Fitting a minibinder to an HMA domain

How can a small helical protein grip a surface that sets charged glutamates beside oily phenylalanine rings? Carboxylates are costly to strip of water unless they find polar partners, whereas aromatic rings tend to favor burial. A site on an HMA domain-containing protein from Flavobacteriia poses both problems, across a helix and a neighboring strand.

The target sequence, possibly one domain of the protein, is: MKTIVLIALLTVVGTAWGQKAPKTQTIVIHTSAECAECEERLESGLNFTKGVSFAELDLETRDVTIKYSTKKMTPEKLRSIINELGYDADGTKAKPEALEKLPSCCKPGGMEKHE

The starting binder, 94 residues long, is: SEERKRRFAREFLRLLRRGAEEAVRLSPAPERERRELRRELMATIERVEGAEEVTARLIQEAILDMVFLMRRLGAPDSQIKLFKRRAYLFVPAN

Co-folded model of the target and the binder:
């Protein structure tokens, strides 16, 4: 009885663990991008990244939706790439050198918080 | 092949020209400003048309220039989003 249950559990776990991840996945990452120029820079950088097939920022939510190849890209790498473009990505921070090169409207508080 | 590269470049140029023409036609900007921005759009397209090779970098620069010029023309967000979705299909996929 235990042996049969273990075999069944192993086959269920094996099929779940042995199943290949989908070839593509979609992730939503929250960013620090605040302005239209930020949107274009971020989307351009992501859309020209190997393994990314779609990237579109919603300026109202500051969320970027990214479709990516699971064989070529990971969520962690995506966040790092966003940081290298000069933006925060979820809990990760922009690379300081990249942030410094952005237009003032793209820096934290650049558009809405200067008042 | 060379034939595929030429077809690819021609299709990309067609997208850029259609986007430029629509953005100018629908622009609420004053006529003088529209003419000036149309010239900048045409200059962007001519850089692609005159290139010996349509590289990923050239495509990226052209898309950015087109989008920024379309925004200066006052193109609505829906028009720009549609253009970008079509244009980013020309990114070399891996």
């Amino acid at each position: 009885m235990k042996t049969i249950v273990l075999i069944a559990l192993l086959t269920v776990v094996g099929t779940a663990w042995g199943q290949k991840a989908p070839k593509t996945q979609t992730i939503v990452i929250h960013t620090s991008a605040e302005c239209a120029e930020c949107e274009e820079r971020l989307e351009s950088g992501l859309n020209f990244t190997k393994g990314v097939s779609f990237a579109e920022l919603d300026l109202e939510t500051r969320d970027v939706t990214i479709k990516y190849s699971t064989k070529k890209m990971t969520p962690e790498k995506l966040r790092s790439i966003i940081n290298e473009l000069g933006y925060d990505a979820d809990g990760t921070k922009a690379k300081p050198e990249a942030l410094e090169k952005l237009p003032s409207c793209c820096k934290p508080g650049g558009m809405e918080k200067h008042e | 092949s060379e034939e595929r590269k030429r077809r690819f470049a021609r299709e990309f140029l067609r997208l850029l020209r259609r986007g430029a023409e629509e953005a100018v036609r629908l622009s609420p900007a004053p006529e003088r400003e529209r003419r000036e921005l149309r010239r900048e759009l045409m200059a962007t397209i001519e850089r692609v048309e005159g290139a010996e090779e349509v590289t990923a970098r050239l495509i990226q620069e052209a898309i950015l220039d087109m989008v920024f010029l379309m925004r200066r023309l006052g193109a609505p967000d829906s028009q720009i989003k549609l253009f970008k979705r079509r244009a980013y299909l020309f990114v070399p996929a891996n």

Every structure and binding outcome here is a prediction from a computed model, not a measurement. Each mutant is made from the best design so far, the incumbent, and compared with it. All edits are to the binder.

Phe68, on binder helix 3, rests against target Glu37 and Glu40. How does Phe68→Arg alter the interaction? The predicted interaction is enhanced, and this mutant becomes the incumbent. Arg68 forms a salt bridge with target Glu37, although it also lies near the like charge of target Arg41. A polar, positive side chain probably suits this acidic patch better than a nonpolar ring.

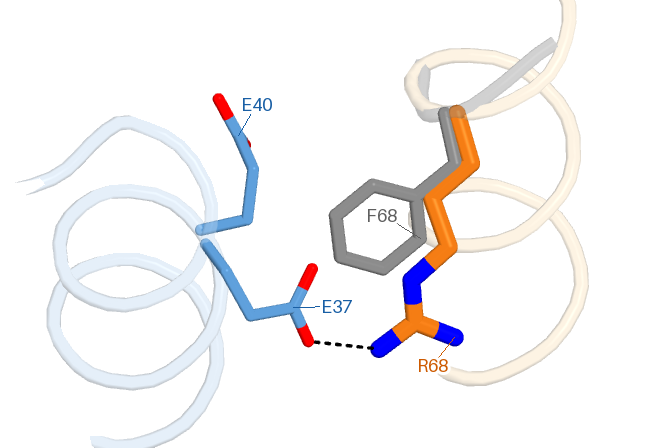
Phe68→Arg beside target Glu37 and Glu40, with the old side chain gray, the new one orange and target residues blue. Throughout, dashed lines are the polar contacts of just the one model drawn; only those that persist from model to model count as bonds in the text.

Binder Leu64, on helix 3, touches target Glu40 and Ser44. Does Leu64→Phe reduce the binder's hold? Yes, the modelled hold is reduced, so the incumbent stays. The ring still meets Glu40, but neither it nor binder Tyr88 touches Ser44 any longer. In this setting, the extra bulk may unsettle the nearby packing.

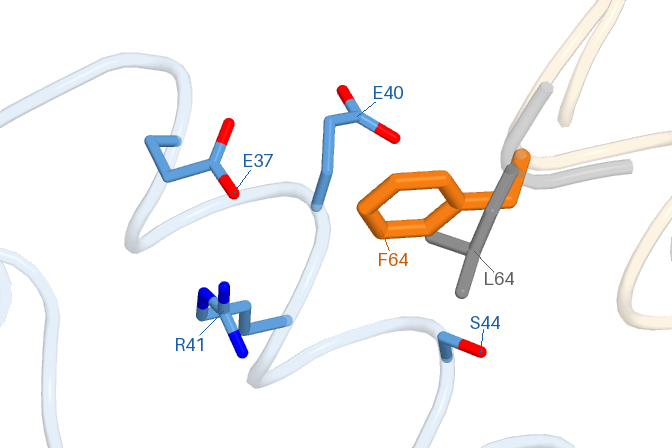
Leu64→Phe with target Glu37, Glu40, Arg41 and Ser44.

On binder helix 4, Val91 leans on target Phe48. Does Val91→Ile disrupt association? Yes, predicted association is severely disrupted, and the edit is dropped. The mutant cannot be placed reliably on the target, so there are no new contacts to read. One possibility is that the space beside Phe48 cannot accept even one more carbon.

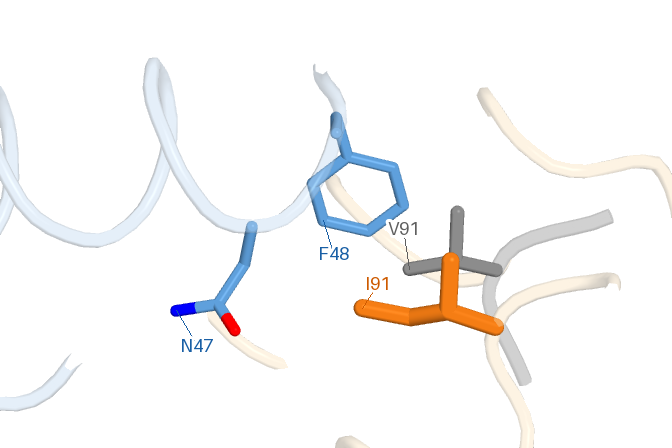
Val91→Ile with target Asn47 and Phe48.

Binder Tyr88, also on helix 4, lies across target Ser44, Asn47 and Phe48. Would you expect Tyr88→Val to loosen the hold? It is predicted to loosen greatly, and tyrosine stays. No dependable bound arrangement emerges. A short valine presumably cannot cover the stretch of target helix that the broad ring spans.

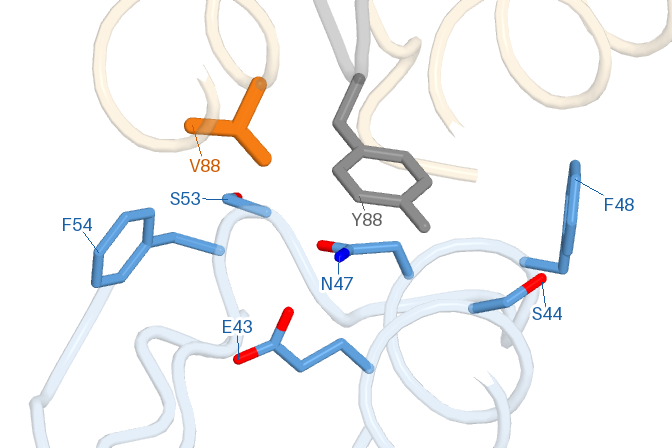
Tyr88→Val with target residues including Ser44, Asn47 and Phe48.

Ala56, on binder helix 3, touches target Phe48. Does Ala56→Lys hurt binding? No, the prediction is essentially neutral, and the incumbent keeps alanine. Lysine also touches Phe48 and finds no charged partner, which suggests that its added length and charge contribute little.

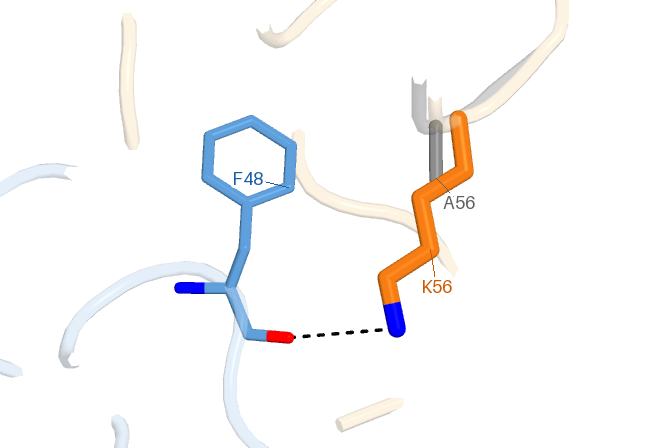
Ala56→Lys with target Phe48.

Binder Arg71, on helix 3, contacts target Ala36 and forms salt bridges with target Glu39 and Glu40. If Arg71→Tyr is introduced, is binding predicted to drop? Yes, steeply, so arginine remains. The model yields no trustworthy complex. Tyrosine has no positive charge to offer the glutamates, and leaving them less well compensated is a likely cost.

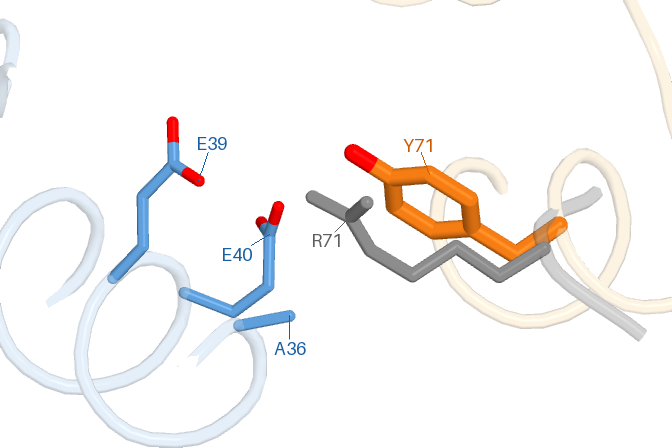
Arg71→Tyr with target Ala36, Glu39 and Glu40.

Binder Ile59, on helix 3, sits against target Phe48, while binder Asp77, on helix 4, has no lasting target contact. How do Ile59→Thr and Asp77→Tyr together alter the interaction? The computed interaction is enhanced, and both edits enter the incumbent. Thr59 still touches Phe48, and Tyr77 lies against target Glu39 and hydrogen-bonds to it. Binder Lys81 gains contact with target Glu56, while binder Ala56 eases away from Phe48. Replacing a negative charge near glutamates with a hydrogen-bond donor plausibly helps, but neither edit is tested alone, so neither can claim the gain.

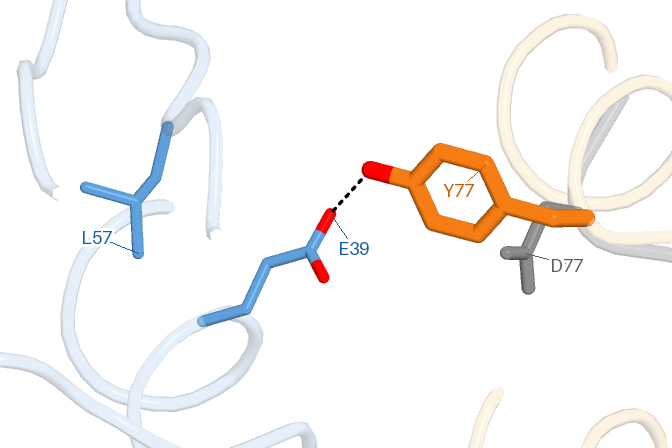
Asp77→Tyr with target Glu39 and Leu57.

Val67, on binder helix 3, nestles against target Glu40. Does Val67→Arg reduce the hold? Yes, the predicted hold is sharply reduced, and valine is retained. No reliable binding geometry is found. Although the charge looks complementary, arginine may simply be too long for the space that valine fills.

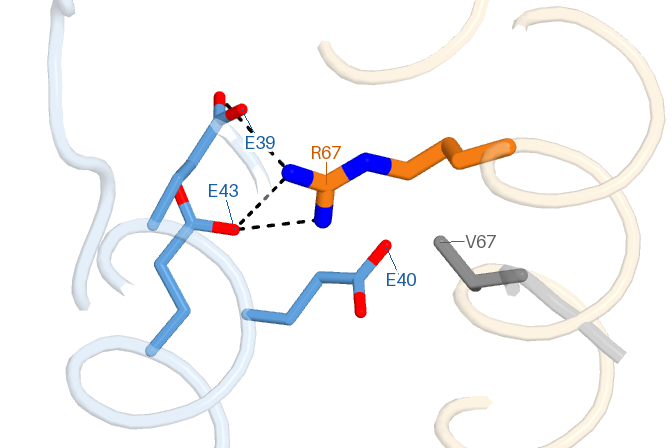
Val67→Arg with target Glu39, Glu40 and Glu43.

Binder Arg68 pairs with target Glu37 near target Arg41, and binder Val91 touches target Phe48. Do Arg68→Lys and Val91→Thr together disrupt association? No, modelled association is about the same, and neither edit is carried forward. Lys68 makes no steady contact, Thr91 keeps Phe48, and binder Asn94 loses its contact with target Lys50. Unless the edits offset each other, the Glu37 bridge seems dispensable, and position 91 seems more sensitive to size than polarity, since threonine is shaped like valine.

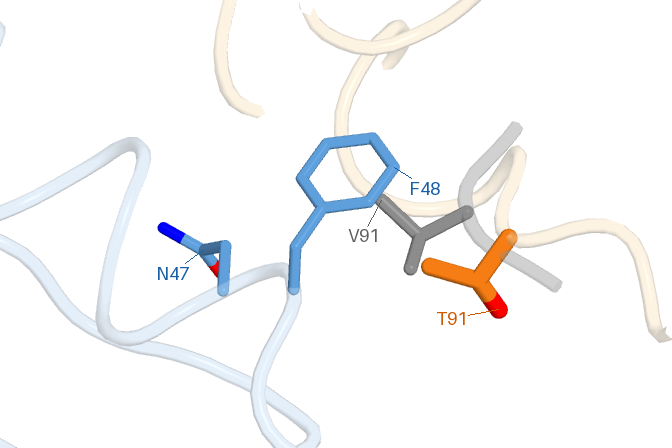
Val91→Thr with target Asn47 and Phe48.

Arg85, on binder helix 4, forms a salt bridge with Glu56 on the target strand. Would you expect Arg85→Tyr to loosen the hold? It does loosen in the prediction, so the incumbent stands. Tyrosine settles against target Phe54, and the bridge disappears. The ring contact apparently fails to repay the lost charge pair.

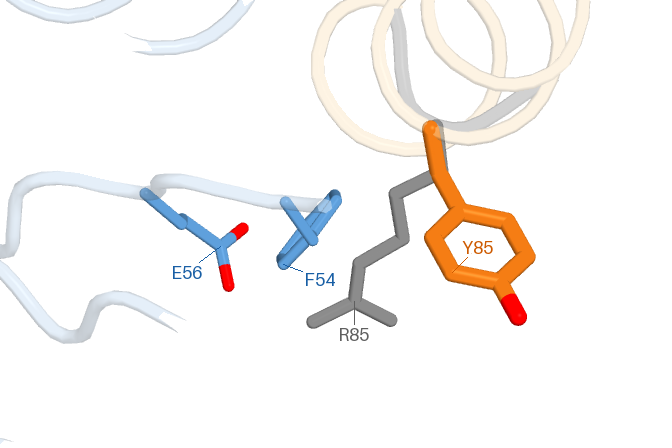
Arg85→Tyr with target Phe54 and Glu56.

Near the end of binder helix 4, Pro92 only grazes target Phe48. Does Pro92→Asn hurt binding? No, it is predicted to help, and this mutant takes over as incumbent. Asn92 hydrogen-bonds to the backbone of target Asn47 and Ser53 and to the Asn47 side chain, and it rests against Ser53. Binder Gln60 gains a bond to the backbone of target Ser44, and binder Arg85 and Tyr88 reach target Phe54. Meanwhile Tyr88 leaves Ser44, and binder Arg68 parts from target Glu37 and Arg41. An amide both donates and accepts hydrogen bonds, which probably lets it fasten this end of the helix as proline cannot.

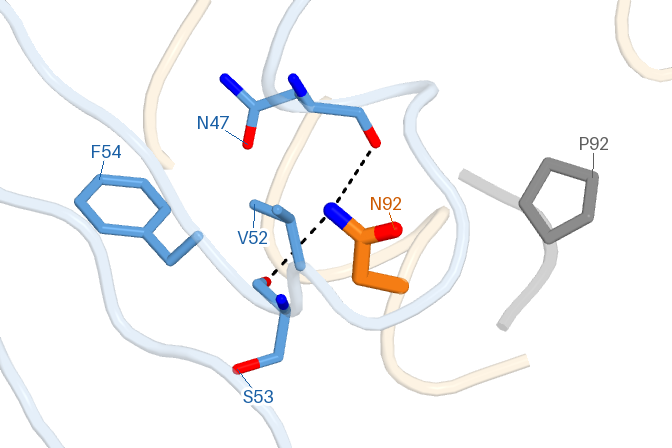
Pro92→Asn, with the old binder laid onto the new pose, beside target Asn47, Val52, Ser53 and Phe54.

Binder Gln60, on helix 3, hydrogen-bonds to the side chain and backbone of target Ser44 and touches target Phe48. With Gln60→Arg, is binding predicted to drop? No, it is predicted to stay roughly level, and glutamine is kept. Arginine touches both residues and preserves the side-chain bond, but the backbone bond goes, as does the contact of binder Leu64 with target Glu40. Either long polar side chain seems able to serve here.

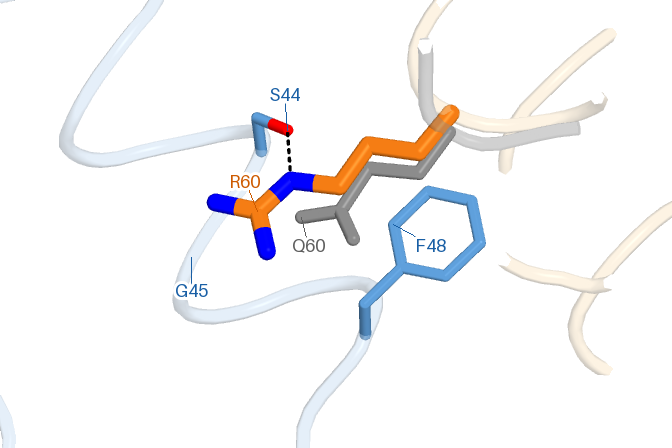
Gln60→Arg with target Ser44, Gly45 and Phe48.

In the present incumbent, binder Ala56 merely brushes target Phe48. How does Ala56→Lys alter the interaction now? It leaves the computed interaction essentially unaltered and is not adopted. Lysine hardly reaches Phe48 either, although binder Arg68 regains target Glu37 and binder Tyr88 regains target Ser44. Position 56 appears to lie at the fringe of the interface.

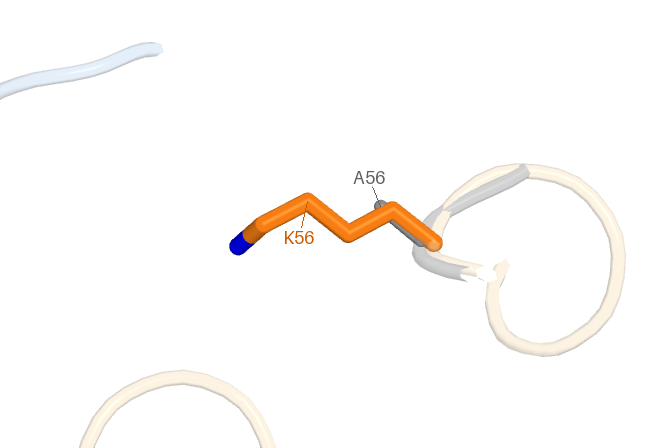
Ala56→Lys, with no target residue close enough to be drawn.

Binder Val67 still sits against target Glu40. Does Val67→Lys reduce the hold? Yes, the expected hold is much reduced, and the incumbent is unchanged. Lysine touches Glu40 and even forms a salt bridge with it. However, binder Arg71 loses its bridge to target Glu39, binder Lys84 its packing against Glu40, and binder Leu64 its contact with target Ser44. As with arginine, a long cation probably crowds a spot where Arg71 and Lys84 already supply positive charge.

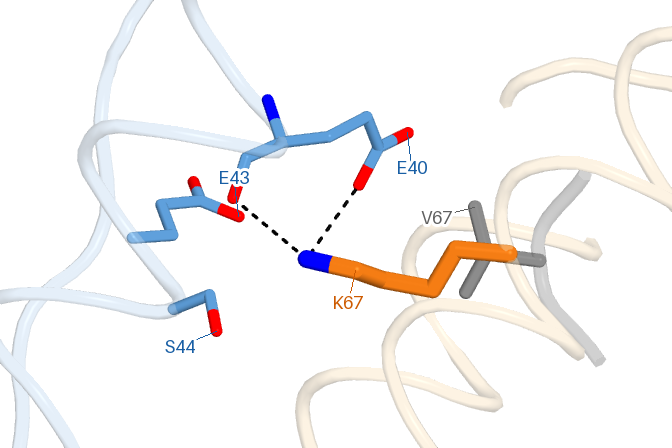
Val67→Lys with target Glu40, Glu43 and Ser44.

Binder Leu64 continues to touch target Glu40 and Ser44. Does Leu64→Phe disrupt association in this incumbent? No, predicted association is about the same, and leucine stays. The ring meets target Glu40 and Arg41, and binder Arg68 recovers its bridge to target Glu37. The earlier penalty for this edit is gone, perhaps because the edits adopted since then steady the interface elsewhere.

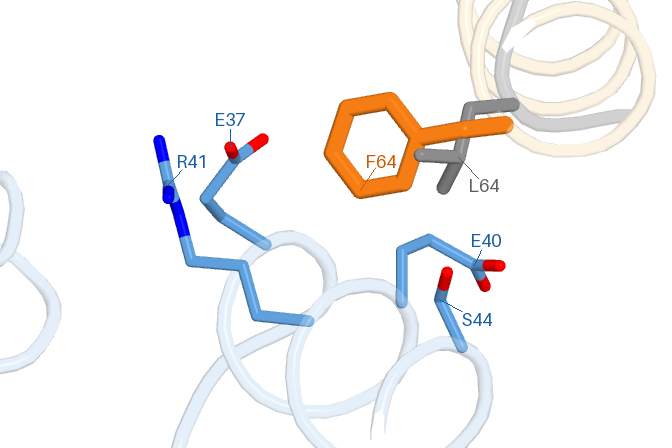
Leu64→Phe beside target Glu37, Glu40, Arg41 and Ser44.

Binder Tyr88 now spans target Glu43, Asn47, Phe48 and Phe54. Would you expect Tyr88→Lys to loosen the hold? The modelled hold loosens drastically, and the edit is discarded. No credible complex emerges. Lysine could in principle pair with Glu43, but like valine it lacks the flat ring that seems needed to cover this surface.

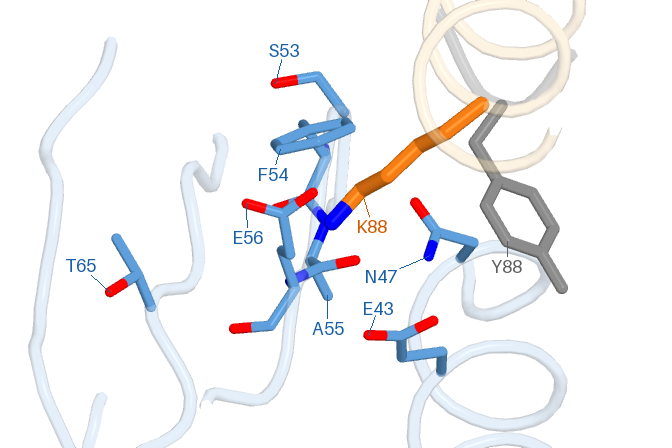
Tyr88→Lys, with the mutant laid onto the earlier design's pose, near target residues including Glu43, Asn47 and Phe54.

Binder Asn92 bonds to the backbone of target Asn47 and Ser53 and to the Asn47 side chain. Does Asn92→Gln hurt binding? Yes, predicted binding suffers, so asparagine stays. Glutamine still touches Ser53 but bonds only to the backbone of target Asn47 and Val52. Binder Tyr88 loses target Glu43 and Phe54, binder Leu89 also loses Phe54, and binder Arg68 returns to target Glu37, near target Arg41. The extra methylene probably shifts the amide and lifts its neighbors off the strand.

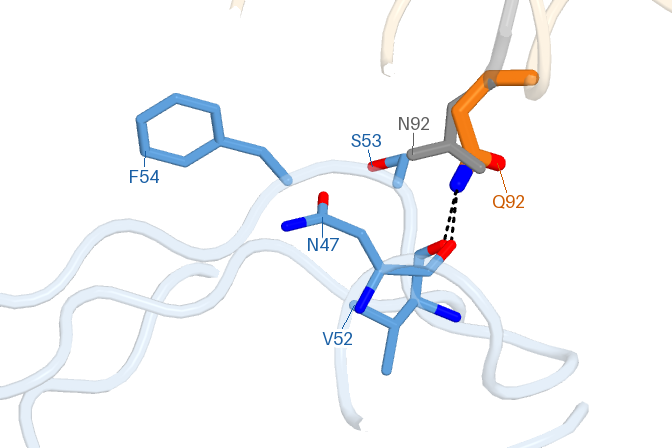
Asn92→Gln with target Asn47, Val52, Ser53 and Phe54.

The best design overall carries Ile59→Thr, Phe68→Arg, Asp77→Tyr and Pro92→Asn. It is predicted to bind far better than the starting binder, and its interface is modelled with confidence.

Its sequence is: SEERKRRFAREFLRLLRRGAEEAVRLSPAPERERRELRRELMATIERVEGAEEVTARLTQEAILDMVRLMRRLGAPYSQIKLFKRRAYLFVNAN

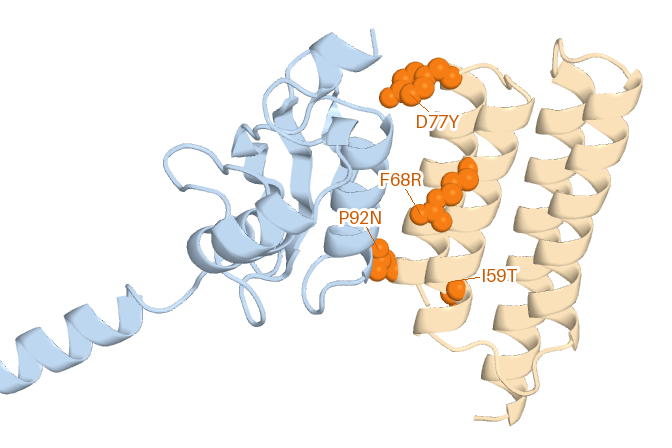
The whole final complex, with the target pale blue, the binder pale orange and side chains that differ from the start as orange spheres.

For this target, the predictions favor positive charges placed within reach of the glutamates. Binder Arg71, Lys81 and Lys84 share target Glu39, Glu40 and Glu43, and binder Arg85 pairs with target Glu56. Tyrosine at binder position 71 or 85 is disfavored, especially at 71. Binder Tyr77 adds a hydrogen bond to Glu39, though its benefit is seen only together with Thr59. At binder position 68, arginine is preferred to phenylalanine, yet its salt bridge appears optional.

The predictions also favor close-fitting cover for the target's rings. Binder Thr59, Gln60, Ile63, Tyr88 and Val91 surround target Phe48, while binder Arg85, Tyr88 and Leu89 meet target Phe54. The binder does best with a broad ring at 88, a valine-sized side chain at 91 and the short amide of asparagine at 92, where it reaches the target backbone. Position 56 tolerates lysine and position 60 arginine, while phenylalanine at 64 is at best neutral. The predictions argue most strongly against valine or lysine at 88, isoleucine at 91, tyrosine at 71 and a long cation in place of the compact Val67, however inviting the nearby glutamate looks.